The starting design was an 83-residue helical minibinder modelled against Vibrio ribonuclease H, which cleaves the RNA strand of RNA–DNA hybrids. All structures and binding effects here were computed, not measured.

Target sequence: MTQARCSIYIGVSVYKDQGAIGIAVYDDTQTLSGSHRLLIDRPTDSAELELIACIEGLRYAIDGDVIYSSSDFCVRGYNEWLDDWKRRGWRKSDKKPVAYRQLWQLVDEERSKKFVDVRKLRSSPELDLAYRLAKEELEEEAH

Starting binder: SELEELEEELEKLKKEFRKEYKSGKGPSRSGKSSGKVSPELREKMREAISKIYKAKYGKVEDPTEEEEEEILKKEKKSKKKKR

Folding the sequences together gives this model.
Amino acid sequence: MTQARCSIYIGVSVYKDQGAIGIAVYDDTQTLSGSHRLLIDRPTDSAELELIACIEGLRYAIDGDVIYSSSDFCVRGYNEWLDDWKRRGWRKSDKKPVAYRQLWQLVDEERSKKFVDVRKLRSSPELDLAYRLAKEELEEEAH
Amino acid sequence: SELEELEEELEKLKKEFRKEYKSGKGPSRSGKSSGKVSPELREKMREAISKIYKAKYGKVEDPTEEEEEEILKKEKKSKKKKR
Repeated sequence: MTQARCSIYIGVSVYKDQGAIGIAVYDDTQTLSGSHRLLIDRPTDSAELELIACIEGLRYAIDGDVIYSSSDFCVRGYNEWLDDWKRRGWRKSDKKPVAYRQLWQLVDEERSKKFVDVRKLRSSPELDLAYRLAKEELEEEAH
Repeated sequence: SELEELEEELEKLKKEFRKEYKSGKGPSRSGKSSGKVSPELREKMREAISKIYKAKYGKVEDPTEEEEEEILKKEKKSKKKKR
């Protein structure tokens, strides 16, 4: 039997000049099977953190896994805009640079190795846990 | 409708994906390499999803800098309640 599909929920927290990400992993019976949190101890913003969390989720994922994010920027970029940016040599149709280009390049690198779906989710207990993990990491480890 | 047809195609591809996943030597949870589901099927799945998103949003072009800032501003507002 192949390895069970997982649902991966990503969340972030930003306070002052620091941030953190949280990741909650649920197996195919929707039972919590893992969690992860990481301090990003440098100036950052929510968009950067959502992409970092997405990259970490993609690195963990295998074929058939799903990542849930509340970020329209992350989800639409992954599913709609990324291929266009690649074709244009990482320049937007309006000639402006791609915002967060290096992170999007890492997303593309991880995405190309496997099929992982990234879906928009506004709210759920699982997503709330991912956000709580990020907030707790920031509160516990940030200085 | 076009969206319904695109979603039906995706569901058909999902069935193919599950068959390959079950019959193959499943990918490692470490996720470094997967030879169990063909690259061709993965690409078909990605294309099917992209078509659905473009149909949903009335695809024109990638967002302008101004449109990106609006999206990000809305996300910041929704997240302040959780901090």

The binder's first helix and the following loop lay against the target's I62–D65 stretch. Its second helix covered the target's F115 and N79, the next loop reached the target's W81, W85 and K92, and its third helix crossed the target's S71–F73.

## Round 1: position 42

For the R42->K variant, predicted affinity stayed level with the starting design, which remained the current lead. In helix 2, lysine kept arginine's salt bridge to the target's D63 but lost its hydrogen bond to the target's K113 backbone. Binder R46 gained one to the target's K114 backbone, perhaps compensating.

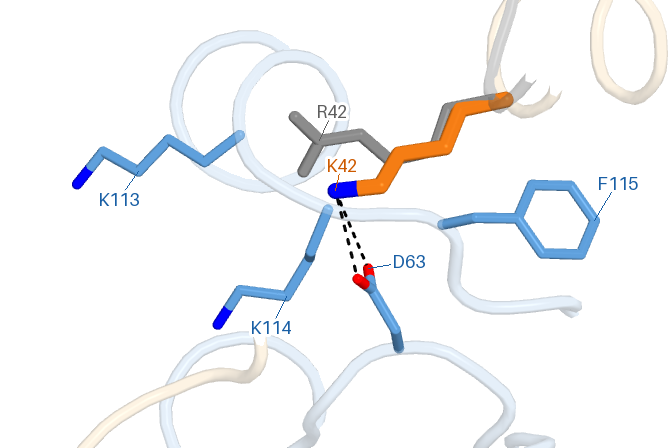
R42->K, with the old side chain gray, the new one orange and target D63 and K113–F115 blue. These views use one predicted model apiece and draw its polar contacts as dashes; the description keeps to bonds found in a majority of the models.

## Round 2: position 26

Introducing G26->I sharply lowered predicted affinity, and the variant could not be placed reliably. This loop glycine had no lasting hold on the target, so contacts offer no explanation. A branched side chain may have disturbed the loop.

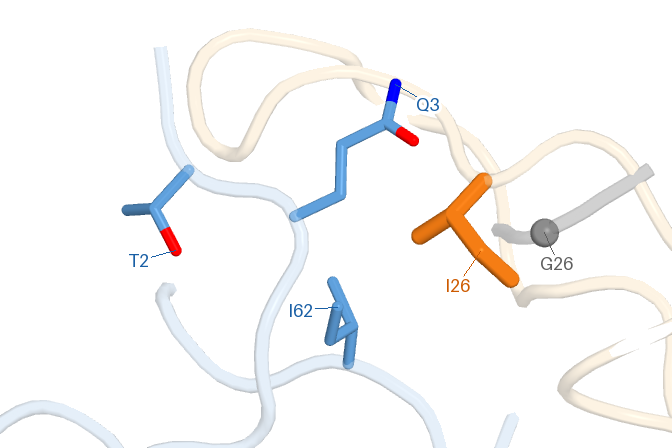
G26->I near target T2, Q3 and I62.

## Round 3: position 75

Modelling E75->D suggested better binding, and it became the current lead. In helix 3, aspartate kept glutamate's hydrogen bonds to the target's S71 and D72–F73 backbone, and also nestled against that D72. The shorter arm probably seated the carboxylate more snugly by the backbone amides, despite the nearby negative charge. Binder R42 lost its salt bridge, while R46 gained a hydrogen bond to the target's K114 backbone.

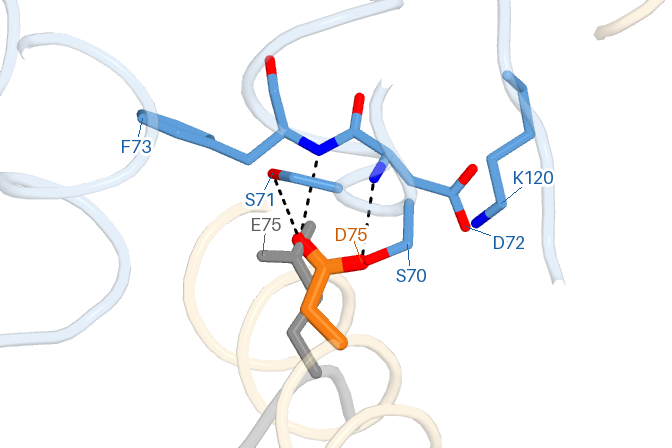
E75->D with target S70–F73 and K120.

## Round 4: positions 29, 75 and 79

For R29->A/D75->V/K79->Q, predicted affinity fell far below the current lead's, with no dependable binding arrangement. The edits removed the loop arginine that paired with the target's D65, the hydrogen-bonding aspartate, and the helix 3 lysine that paired with the target's E50. Any of these losses could have mattered.

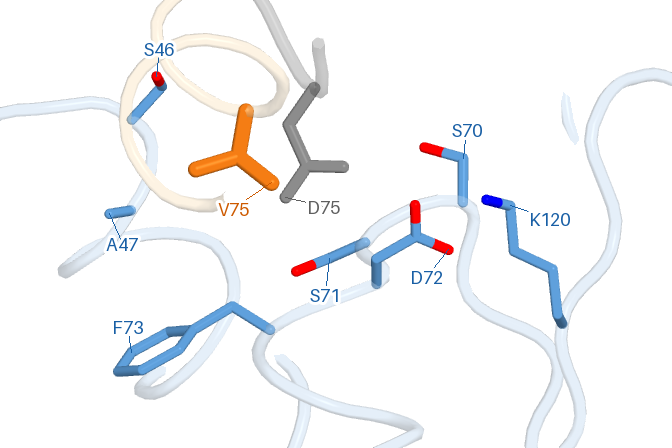
D75->V with target S46, A47, S70–F73 and K120.

## Round 5: positions 21, 45, 72 and 82

Introducing Y21->N/M45->W/L72->M/K82->L greatly weakened predicted binding. In helix 1, asparagine lost tyrosine's contact with the target's D63. In helix 3, M72 kept leucine's partners, while L82 traded a hydrogen bond to the target's R122 backbone for contact with the target's S123 and L127. W45 in helix 2 still met the target's F115, but binder I49 no longer did, suggesting crowding. No single edit could be blamed.

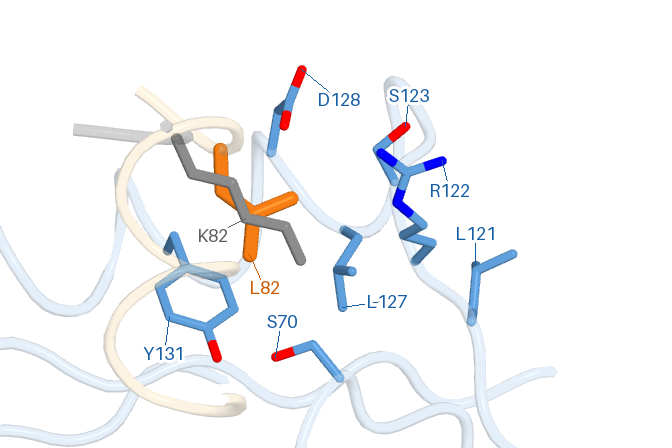
K82->L with target R122, S123, L127 and Y131.

## Round 6: positions 29, 35, 75 and 79

Modelling R29->L/G35->M/D75->A/K79->R suggested much poorer binding and gave no trustworthy placement. The loop glycine had only grazed the target, and arginine preserved the charge at 79. That casts suspicion on the lost polar side chains at 29 and 75, without separating them.

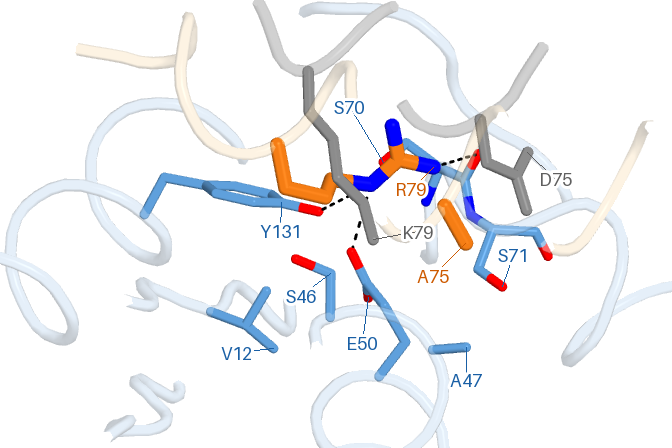
K79->R/D75->A with target S46, A47, E50, S70 and S71.

## Round 7: position 22

For K22->E, predicted affinity matched the current lead's, and the edit was dropped. Neither side chain at this helix 1 position engaged the target. New contacts from binder E11 and K14 to the target's T2 brought no evident benefit.

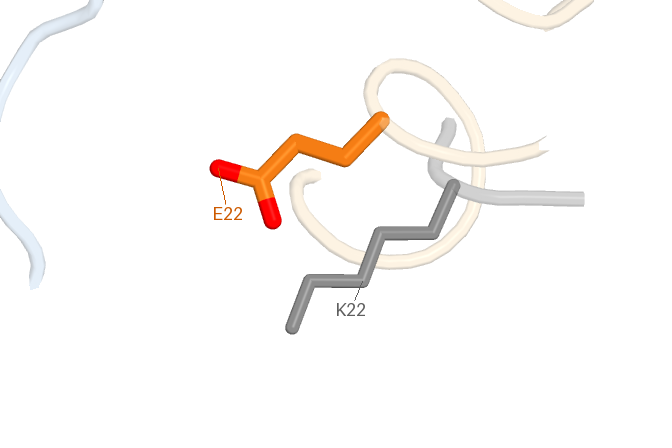
K22->E, with no target residue close enough to draw.

## Round 8: positions 21, 42, 50 and 65

Introducing Y21->F/R42->K/S50->N/E65->D raised predicted affinity, making this the current lead. F21 kept tyrosine's contact with the target's D63 and added the target's R5, while K42 restored the salt bridge to that D63. In helix 2, N50 reached further than serine, hydrogen bonding to the target's D83 and N79–E80 backbone. In helix 3, binder D65 turned a glancing contact with the target's K92 into a salt bridge. Better polar pairing plausibly helped, though the credit belongs to the set.

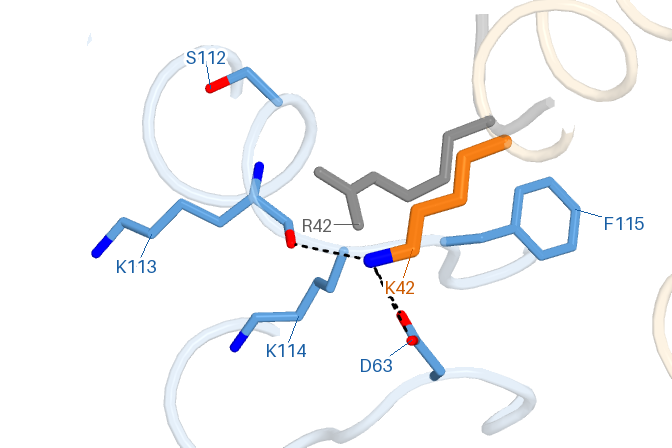
R42->K with target D63 and S112–F115.

## Round 9: position 22

Modelling K22->E on this background suggested unchanged binding, so the current lead stood. Unlike lysine, glutamate rested against the target's T2, but that contact near the chain's end apparently added little.

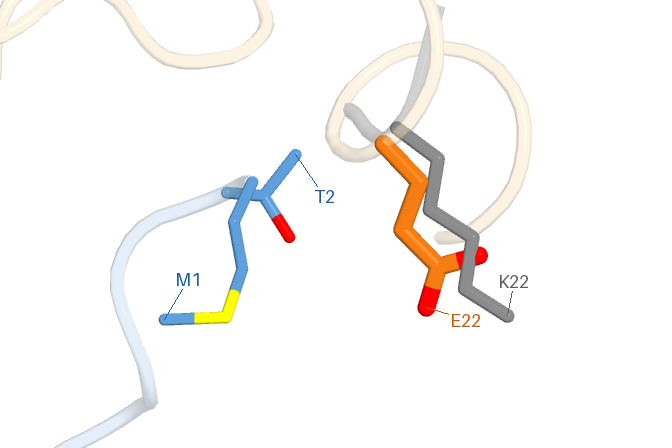
K22->E beside target M1 and T2.

## Round 10: position 56

For K56->R, predicted affinity held level, and the edit was not kept. Both basic side chains stayed clear of the target at this helix 2 position. Binder E61 lost its hydrogen bond to the target's S93 without apparent cost.

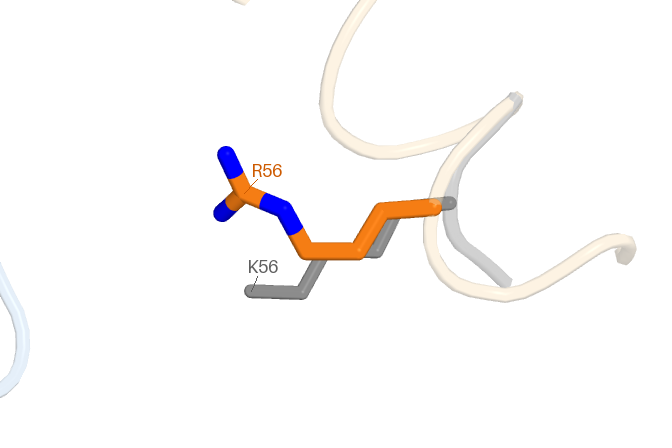
K56->R, with no target residue within drawing range.

## Round 11: position 33

Introducing S33->E left predicted affinity about the same, and the current lead stayed. This loop position made no persistent contact before or after, so the added charge presumably faced solvent.

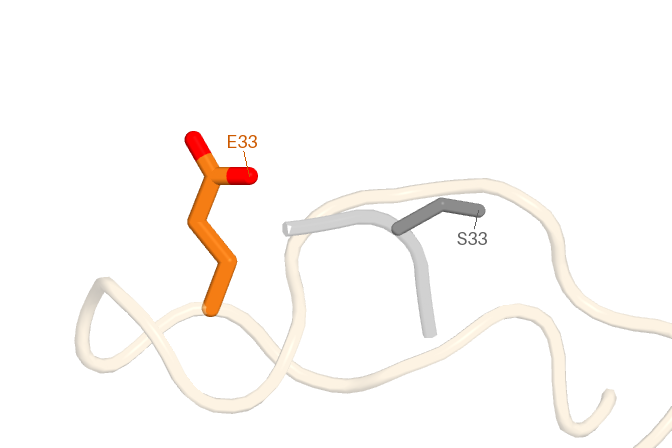
S33->E, with no target residue near enough to show.

## Round 12: positions 18, 62, 68 and 79

Modelling R18->N/D62->Y/E68->R/K79->Q suggested far poorer binding. In the loop, tyrosine gave up aspartate's hydrogen bonds to the target's W85 and S93. In helix 3, R68 abandoned the target's F73 and K92, pairing with the target's D84 but approaching its positive R88. Q79 exchanged its salt bridge for hydrogen bonds, and N18 in helix 1 gained one to the target's R5. Stripping acids from a basic patch probably outweighed the gains, though no edit was isolated.

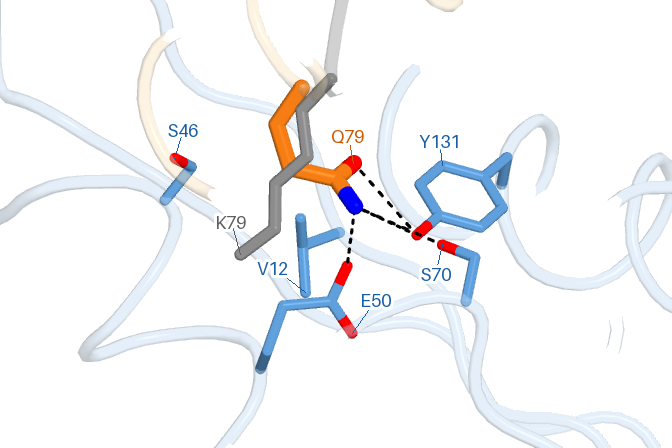
K79->Q with target S46, E50, S70 and Y131.

## Round 13: positions 45, 53, 57 and 61

For M45->L/Y53->R/Y57->K/E61->D, predicted affinity dropped steeply. L45 still met the target's F115, but both helix 2 tyrosine contacts went: R53 left the target's V75, N79 and E80 for its D83, and K57 let go of the target's R76. In the loop, D61 lost the target's R88 and S93. Flexible cations probably could not replace the rings' broad surfaces, though the edits were tested together.

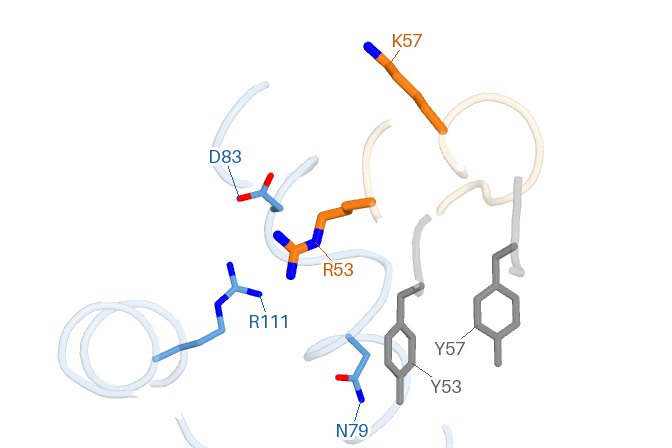
Y53->R/Y57->K with target N79, D83 and R111.

## Round 14: position 75

Introducing D75->N cut predicted affinity drastically. Asparagine lost the hydrogen bonds to the target's S71–F73 and merely brushed the target's S46. Since the two side chains are nearly the same size, this single edit suggests that the site depends on a charged carboxylate accepting hydrogen bonds.

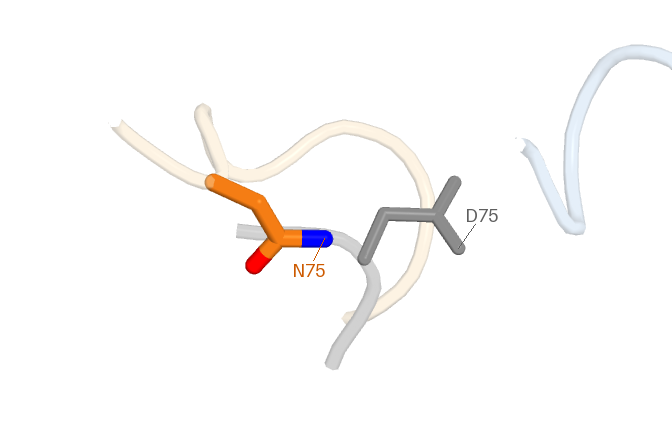
D75->N, with no target residue close enough to draw.

## Round 15: positions 22, 26 and 61

Modelling K22->E/G26->P/E61->D suggested better binding, and the variant became the current lead. D61 kept the salt bridge to the target's R88, though not the hydrogen bond to its S93, and binder K54 gained one to the target's E80 backbone. Neither E22 nor P26 engaged the target. Proline may have steadied the loop where isoleucine had not, but the contacts do not identify the cause.

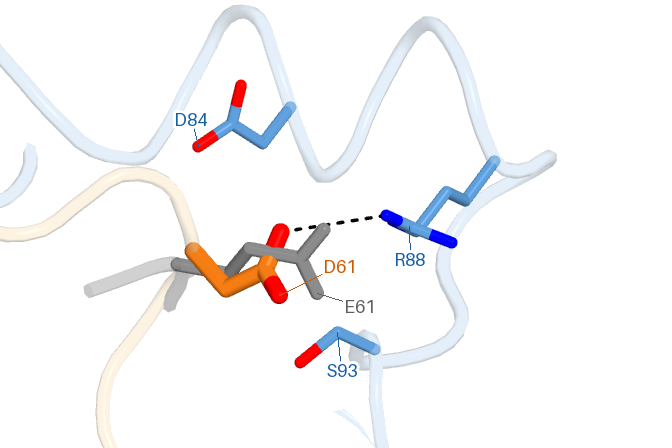
E61->D with target D84, R88 and S93.

## Round 16: positions 53, 62 and 64

For Y53->K/D62->E/T64->E, predicted affinity plunged, and no convincing complex emerged. Loop residue T64 had been peripheral, whereas Y53 and D62 had both made close contacts and hydrogen bonds. Losing the ring or lengthening the acid are thus the likelier causes.

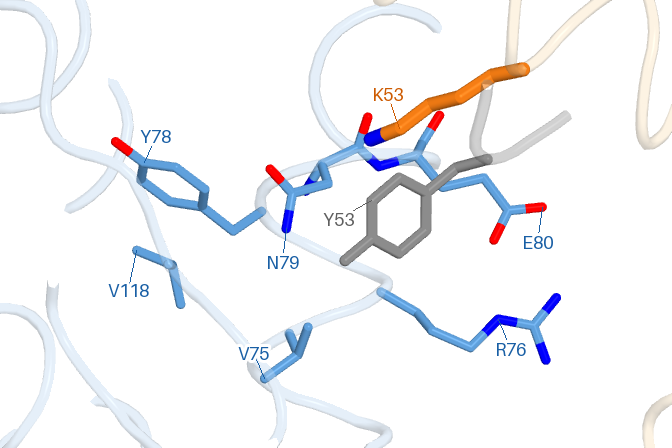
Y53->K with target V75, R76, N79 and E80.

## Round 17: position 64

Introducing T64->S preserved predicted affinity without displacing the current lead. Both residues only skimmed the target's K92 and D94, so threonine's methyl group seemed dispensable.

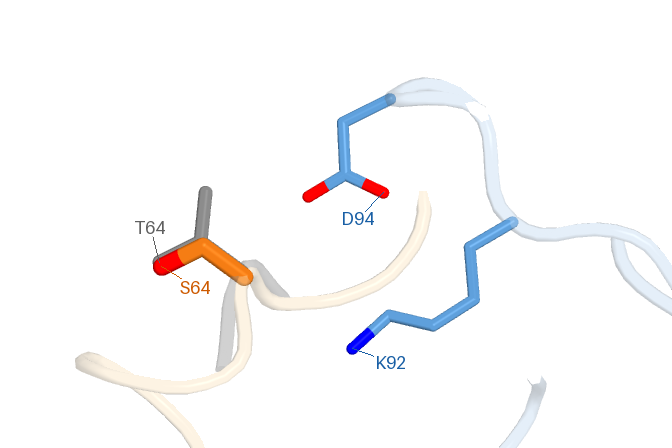
T64->S near target K92 and D94.

## Round 18: position 14

Modelling K14->E suggested unchanged binding, and the edit was not retained. It removed a helix 1 positive charge near the target's R119, but glutamate formed no salt bridge in return. Any repulsion was probably weak.

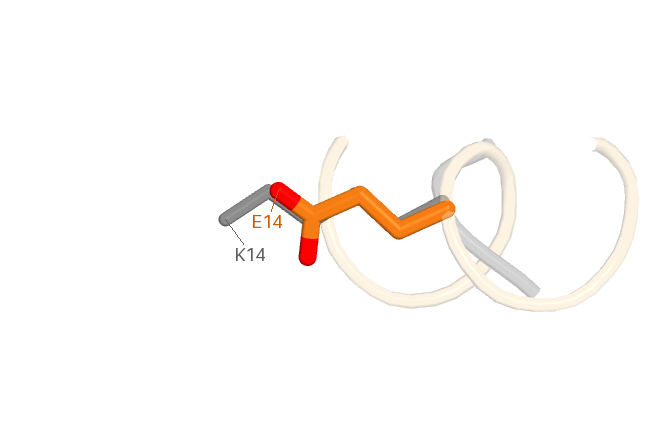
K14->E, with no target residue within drawing range.

## What this target wants

The best design came from round 15 and carried Y21->F/K22->E/G26->P/R42->K/S50->N/E61->D/E65->D/E75->D. Its interface was confidently modelled, and its predicted binding was far better than the starting design's.

Final binder: SELEELEEELEKLKKEFRKEFESGKPPSRSGKSSGKVSPELKEKMREAINKIYKAKYGKVDDPTDEEEEEILKKDKKSKKKKR

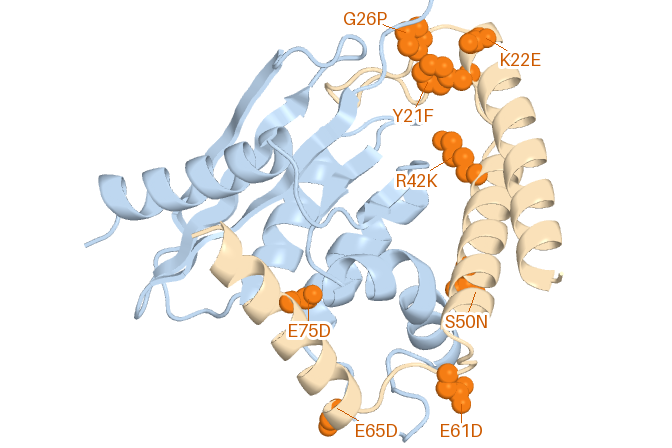
The final complex, with the target pale blue, the binder pale orange and changed side chains as orange spheres.

Most clearly, the predictions favor a carboxylate at binder position 75, preferably aspartate, against the target's S71–F73. They also favor acids at binder 61, 62, 65 and 68, facing the target's R88 and K92, and bases at binder 29, 42 and 79, opposite the target's D65, D63 and E50.

Nonpolar contact came from binder F17, M45 and I49 around the target's F115, and from binder I71 and L72 at the target's F73. Binder Y53 and Y57 lay along the target's V75–E80 helix, with N50 hydrogen bonding to its backbone. Support for these positions comes mostly from contacts and combined edits.

Single edits at binder 14, 22, 33, 56 and 64 made little predicted difference. The predictions argue against neutralizing position 75 or placing isoleucine at 26 and, less directly, against replacing R29, D62 or the helix 2 tyrosines.